The target was a bacterial protein containing a nucleotide modification associated domain. Its binding site was a largely helical surface on which exposed hydrophobic and aromatic side chains lay among charged ones. The binder was an 88-residue minibinder that met this surface chiefly with its β-strands, its first helix and the loop after that helix.

Target sequence: MNRSNTDFHKAVLDSMHEIYIKKNADYGNSFEDQFREYGILSSIIRLDDKMKRLKQLSVNEAKVKDESIADTLLDLANYAVMTVMALEKHQKLE

Starting binder sequence: GFEVEEDGIRVSYEDNKVAIKQDNGAYMSVEKVGDNYIFTLELDGVKKEKKISKEKAKIFALDLLDFLEDYPEAQEAFREAAKELGLL

Structure prediction before any mutation:
């Protein structure tokens, strides 16, 4: 059964949110605390790591699984959203 | 001390300091100095270093374990170092 693109996009967002809930329950607001103490540097380090991982996965096709790439992209996306959340809390987004 | 390298990430522990270095130039470390902890982040020559409480250092150690989830040998090395520092 085919999904519309809007339904599929929403389903992916829901998966991303479930990952966030799971990790947030384990570590509290460590990301936000590091952002408060160290600024955007703490976020950039996380984003760079996920991009590095994606590059490694893309070059080593013998070990690449579509699921591993997707999981890494969802982690990257969550860090980006968490950075926007931290920016809003520490300064106004107009 | 000890040192483990896995997939472009290096975890080292020596003299009450555990450090994580990445190929992309990122650096993170936790150092115990007396009753206090110093947490350092650095990327591309931009460095921030602050003294933090033991309570906050424990939370940051758990976050760094999660950061290392794709690097099981480095993660285990970090876990052992964090235990030596009293953070786990």
């Amino acid at each position: 059964m085919n999904r519309s693109n809007t339904d599929f996009h929403k389903a992916v967002l829901d998966s991303m949110h479930e990952i966030y809930i799971k990790k947030n329950a384990d570590y509290g607001n460590s990301f936000e605390d590091q952002f408060r103490e160290y600024g955007i540097l703490s976020s950039i380090i996380r984003l760079d790591d996920k991009m590095k991982r994606l590059k490694q996965l893309s070059v080593n096709e013998a070990k690449v699984k579509d699921e591993s790439i997707a999981d890494t992209l969802l982690d990257l996306a969550n860090y980006a959203v968490m950075t926007v959340m931290a920016l809003e809390k520490h300064q106004k987004l107009e | 001390g000890f040192e483990v390298e896995e997939d472009g990430i290096r975890v080292s522990y020596e003299d009450n300091k555990v450090a994580i270095k990445q190929d992309n130039g990122a650096y993170m470390s936790v150092e115990k100095v007396g009753d206090n902890y110093i947490f350092t982040l650095e990327l591309d020559g931009v460095k921030k270093e602050k003294k933090i409480s033991k309570e906050k250092a424990k939370i940051f150690a758990l976050d760094l374990l999660d950061f290392l989830e794709d690097y099981p040998e480095a993660q285990e090395a970090f876990r052992e170092a964090a235990k030596e520092l009293g953070l786990l």

All structures and effects described here were computed, and none was measured. Each trial was made on the incumbent, the best design so far, and compared with it.

Trial 1, L43F, had no appreciable predicted effect. On the binder's fifth strand, Leu43 had rested against the target's Leu41, Ile44 and Ile45. Phenylalanine kept both isoleucines and exchanged the leucine for Asp48, suggesting that this hydrophobic patch could accommodate a larger group without rewarding it. Leucine was retained.

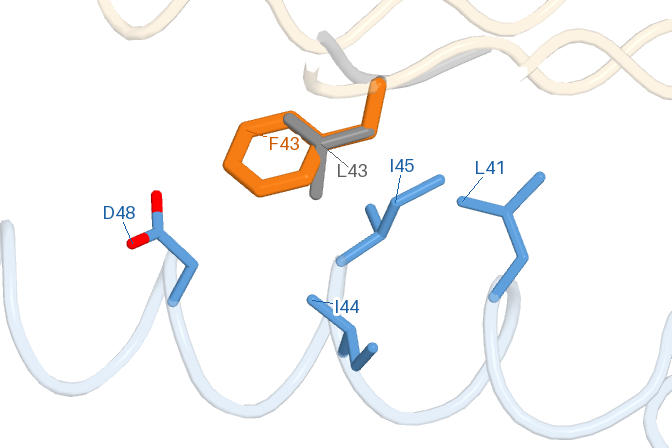
L43F beside target Leu41, Ile44, Ile45 and Asp48, with the old side chain in gray, the new in orange and target residues in blue. The close-ups each come from a single predicted structure, whose polar contacts are dashed; a bond that most other predictions lack is treated as absent in the text.

In trial 2, K56Y+E69K+D70E was predicted to destabilize the complex severely. Lys56, in the binder's first helix, had formed a salt bridge with target Glu37. In the following loop, Glu69 had paired with target Lys23 and Lys50, and Asp70 with that same Lys50. The variant could not be placed reliably, but removing one charge and reversing another plausibly spoiled this complementarity.

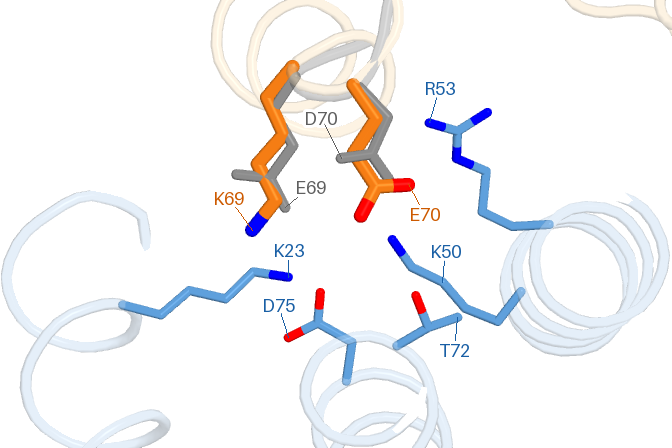
E69K and D70E with target Lys23, Lys50, Arg53 and Asp75.

The predicted effect of trial 3, L41F+V46M+I59Q, was negative. The binder's Leu41, on strand five, had nestled among target Tyr38, Ser42 and Ile45. Val46, on strand six, had grazed target Leu41, and helical Ile59 had lain against target Ser30. Crowding by the larger side chains was possible, although the model was too uncertain to show it.

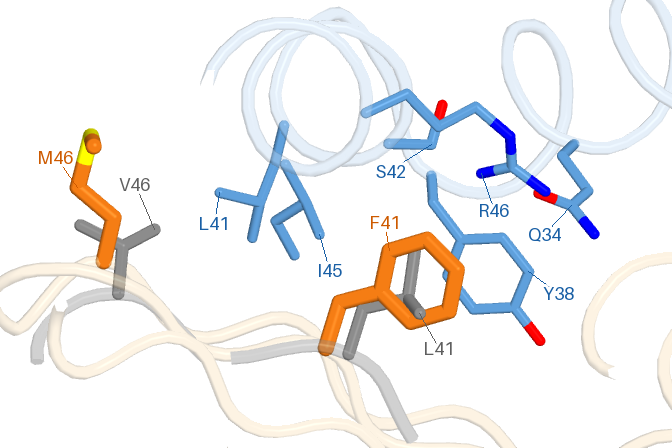
L41F and V46M near target Tyr38, Leu41, Ser42 and Ile45.

Trial 4, M28G+I52F, was predicted to destabilize the complex. Met28, on the binder's fourth strand, had covered target Ile45, while Ile52, on the sixth, scarcely reached target Tyr38. No dependable arrangement emerged. Glycine removes a side chain and tends to weaken β-strands, but its share of the loss could not be separated from that of the phenylalanine.

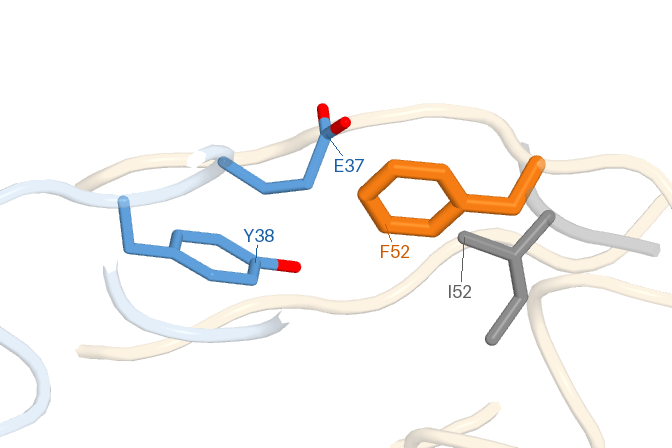
I52F near target Glu37 and Tyr38.

Q22A+E42F+L43F, in trial 5, left predicted stability about level. Alanine gave up the hydrogen bond from Gln22, on the binder's third strand, to target Asp49. Position 42 remained marginal to the interface, and Phe43 repeated its earlier contacts. The hydrogen bond therefore seemed dispensable, unless other changes compensated. The incumbent stayed.

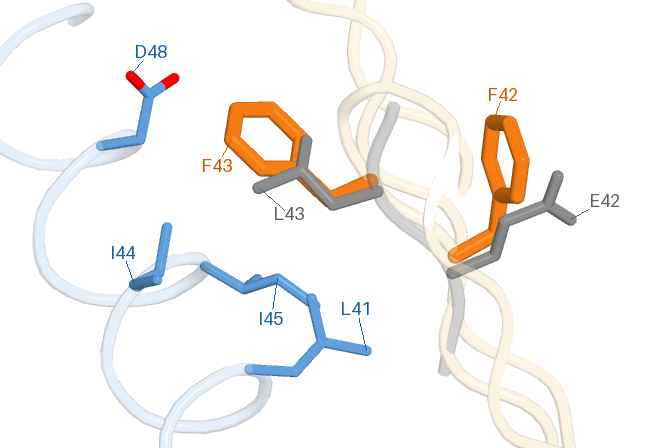
E42F and L43F with target Leu41, Ile44, Ile45 and Asp48.

Trial 6, E69L, was likewise neutral in the prediction and was not kept. Leucine surrendered the binder loop's salt bridges from this position to target Lys23 and Lys50, only brushing Lys23 and Tyr27. However, it also removed a negative charge near target Asp75, and binder Asp70 gained a salt bridge to target Arg53. These changes may have cancelled.

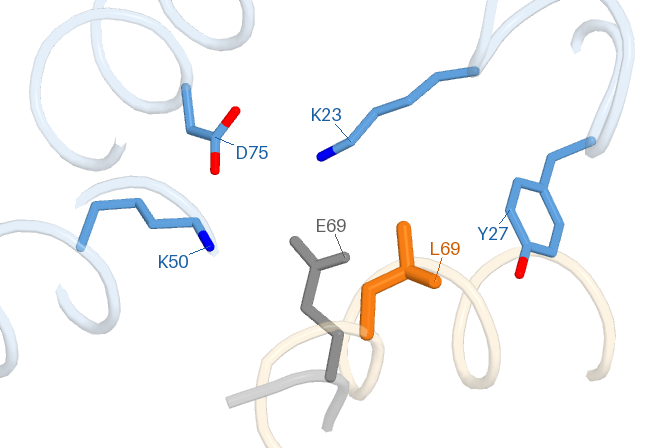
E69L among target Lys23, Tyr27, Lys50 and Asp75.

For trial 7, I9V+D66Q, the predicted effect was positive, and the variant became the incumbent. Position 9, on the binder's second strand, had no persistent target contact in either form. In the first helix, Gln66 kept the aspartate's contact with target Tyr27 but lost its salt bridge to Lys23. Further along, binder Ile59 gained contact with target Asp33, and Phe60 with Glu37. A neutral amide may have suited the aromatic neighbor better, though neither replacement was tested alone.

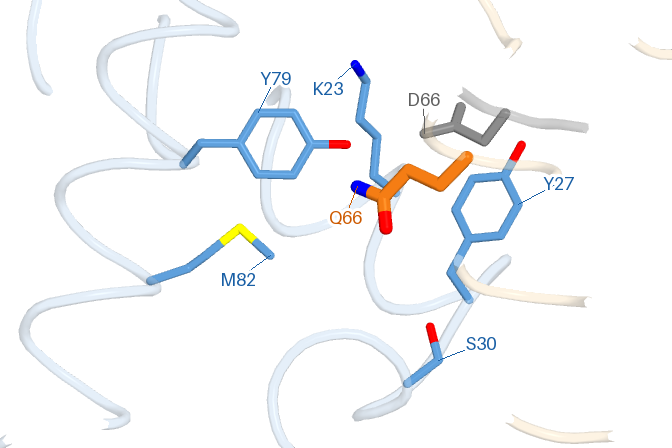
D66Q with target Lys23, Tyr27, Ser30, Tyr79 and Met82.

Trial 8, Q22H, made little predicted difference and was set aside. Histidine preserved the strand's hydrogen bond to target Asp49 and laid its ring against Asp49 and Lys52. Together with the alanine variant, this suggested a permissive position.

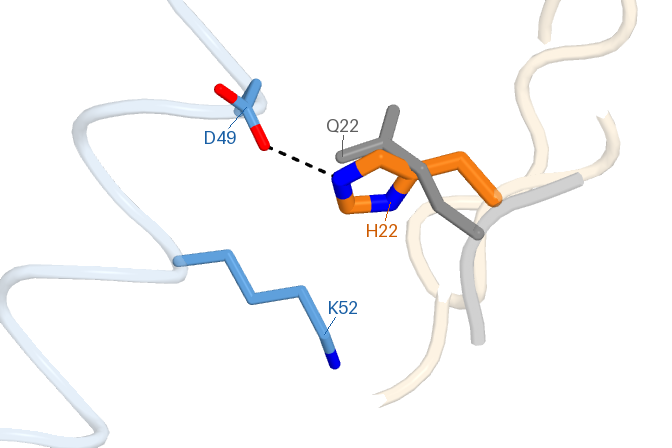
Q22H facing target Asp49 and Lys52.

In trial 9, D7E+F60L was predicted to destabilize the complex. The binder's loop residue Asp7 had only skirted target Arg53 and Gln56, whereas helical Phe60 had spread across target Asp33, Gln34, Glu37 and Tyr38. A shorter, branched leucine might have covered that surface poorly, but the variant's position was too uncertain to confirm this.

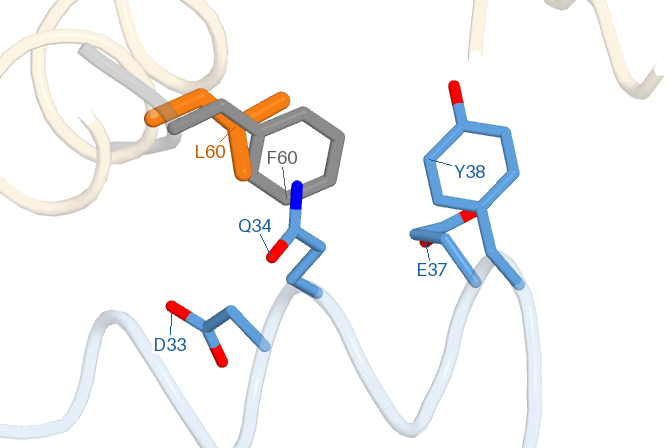
F60L opposite target Asp33, Gln34, Glu37 and Tyr38.

A strongly negative effect was predicted for trial 10, E49D+F60L+F67I. Glu49, on the binder's sixth strand, had been peripheral to target Tyr38, while Phe67, in the first helix, had lain against target Arg46 and Asp49. Again no reliable pose was obtained. Losing both aromatic faces from the helix offered a likely explanation, without establishing the cost of either.

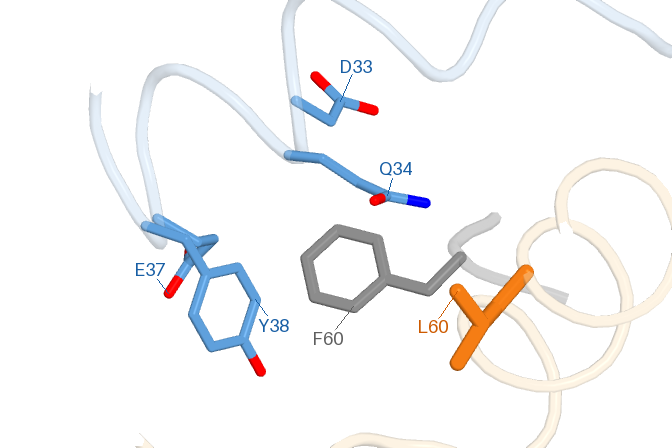
F60L with target Asp33, Gln34, Glu37 and Tyr38.

Trial 11, K50P, had a negative predicted effect. On strand six, the binder's Lys50 had engaged target Glu37 through both a salt bridge and a hydrogen bond to its backbone, while leaning on Tyr38. Proline still touched both residues but made neither polar interaction. Lacking an amide hydrogen, it may also have disturbed the strand.

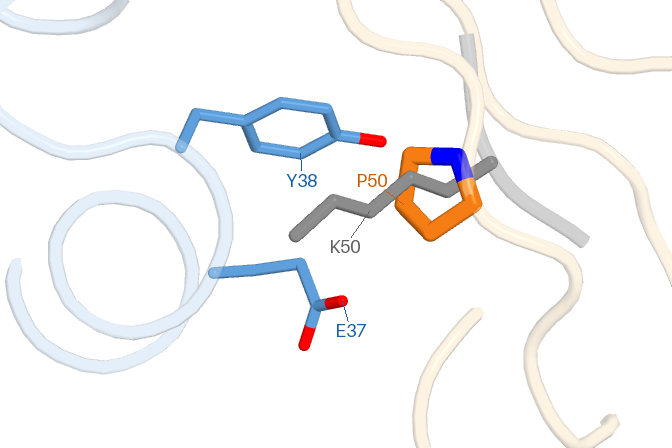
K50P beside target Glu37 and Tyr38.

Trial 12, D63S, was predicted to stabilize the complex greatly and supplied the new incumbent. In the binder's first helix, Asp63 had touched target Ser30, hydrogen-bonded to Gln34 and the Phe31 backbone, and formed a salt bridge with Arg46. Serine lost the ion pair and the Phe31 bond, but hydrogen-bonded to Gln34 and Arg46 and added backbone-mediated bonds with Ser30 and Arg46. Burying a carboxylate is costly, so a small hydroxyl probably satisfied this polar niche at a lower price.

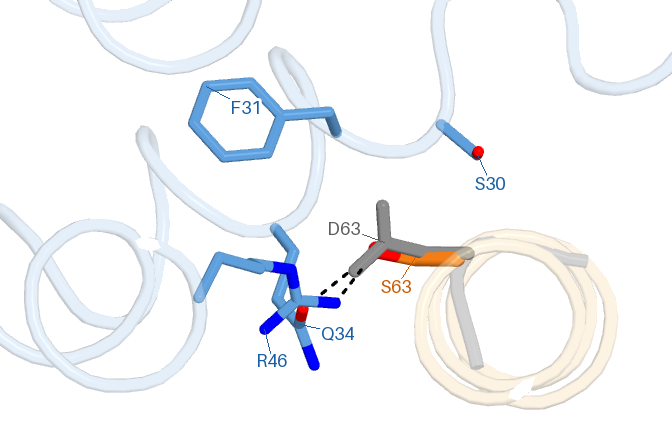
D63S among target Ser30, Phe31, Gln34 and Arg46.

The predicted effect of F39Y+L62T+Q66R, in trial 13, was negative. On the binder's fifth strand, Tyr39 kept the phenylalanine's contacts with target Tyr38 and added a hydrogen bond to Gln34. In the helix, Thr62 sat closer to target Tyr27 and Ser30 than leucine had, and Arg66 extended beyond Tyr27 to Lys23, Tyr79 and Met82. These gains did not explain the outcome, though the arginine brought like charge near target Lys23, and binder Leu43 and Val46 lost hydrophobic contacts.

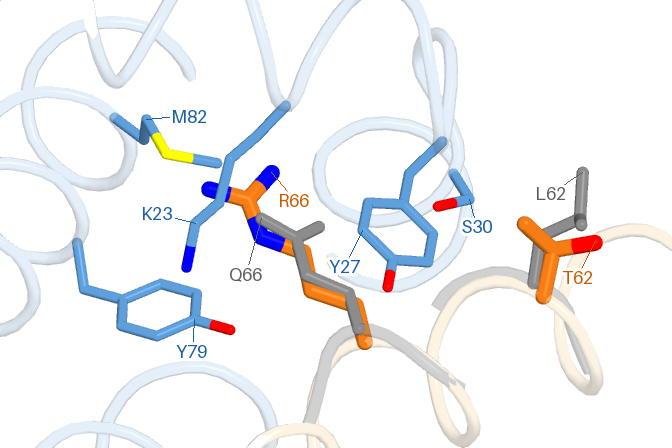
L62T and Q66R with target Lys23, Tyr27, Ser30, Tyr79 and Met82.

Trial 14, K51R, was predicted to stabilize the complex and was carried forward. Neither side chain at this position on strand six contacted the target consistently. Elsewhere, binder Asn24 gained a backbone hydrogen bond with target Lys52, Ala26 reached Ile45, and Leu43 reached Asp48. Any benefit was presumably indirect.

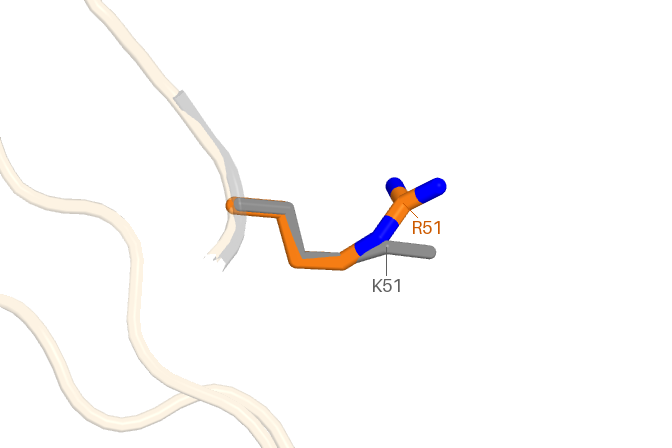
K51R, with no target residue close enough to be drawn.

For trial 15, S63A, the predicted effect was negative. Alanine preserved the helix's contact with target Ser30 and the backbone-mediated bond with Arg46, but lost the side-chain hydrogen bonds to Gln34 and Arg46. Smallness and neutrality alone thus appeared insufficient, and serine was retained.

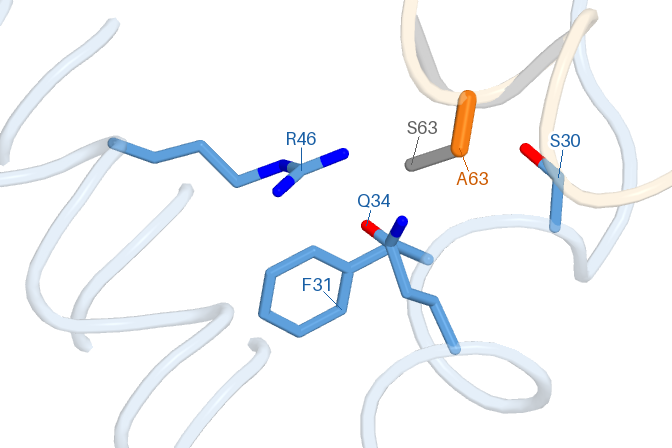
S63A with target Ser30, Phe31, Gln34 and Arg46.

Trial 16, D23E+F60M+E69D, had a positive predicted effect and replaced the incumbent. The binder's loop position 23 remained at the fringe of target Lys52. Met60 kept the phenylalanine's contacts with target Gln34 and Tyr38 but withdrew from Asp33 and Glu37. Asp69 preserved the salt bridge to target Lys23 and the hydrogen bond to Tyr27, without the glutamate's proximity to Asp26. Binder Leu65 and Gln75 also engaged Tyr27. Reduced repulsion and a flexible methionine may both have helped, but no replacement was isolated.

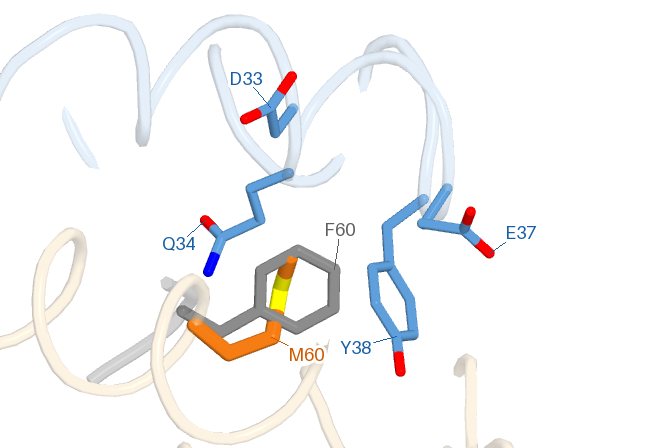
F60M beside target Asp33, Gln34, Glu37 and Tyr38.

This variant was the best overall. It carried I9V+D23E+K51R+F60M+D63S+D66Q+E69D, had a confidently modelled interface, and was predicted to form a far more stable complex than the starting design.

Final binder sequence: GFEVEEDGVRVSYEDNKVAIKQENGAYMSVEKVGDNYIFTLELDGVKKEKRISKEKAKIMALSLLQFLDDYPEAQEAFREAAKELGLL

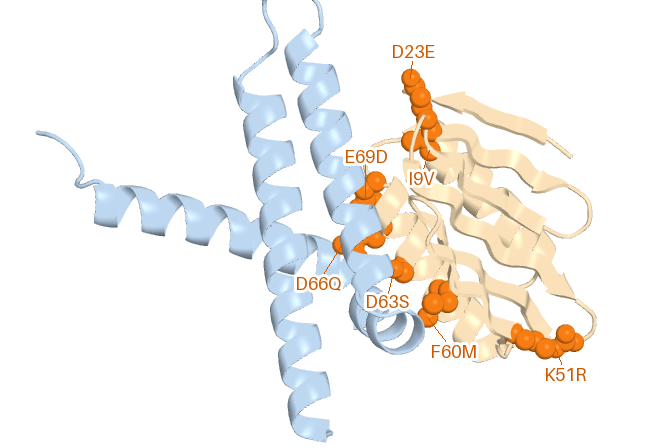
The final complex, with the target in pale blue, the binder in pale orange and side chains differing from the start as orange spheres.

The predictions favored a binder that covered the target's Tyr38, Leu41, Ile44 and Ile45 with nonpolar strand residues, here Met28, Phe39, Leu41 and Leu43. The clearest preference was for serine, over aspartate or alanine, at binder position 63 beside target Ser30, Gln34 and Arg46. Around it, the best design placed methionine at 60 against target Tyr38, neutral glutamine at 66 against Tyr27, and phenylalanine at 67 against Ile45, Arg46 and Asp49. At the edges, binder Lys50 and Lys56 paired with target Glu37, and Asp69 and Asp70 with target Lys23, Lys50 and Arg53, although the charge at 69 appeared dispensable.

The predictions argued against proline at binder position 50 and, less firmly because they were tried only in combinations, against glycine at 28, phenylalanine at 41, leucine at 60, isoleucine at 67 and positive charge at 66 or 69. Additional contacts alone did not ensure a better predicted complex.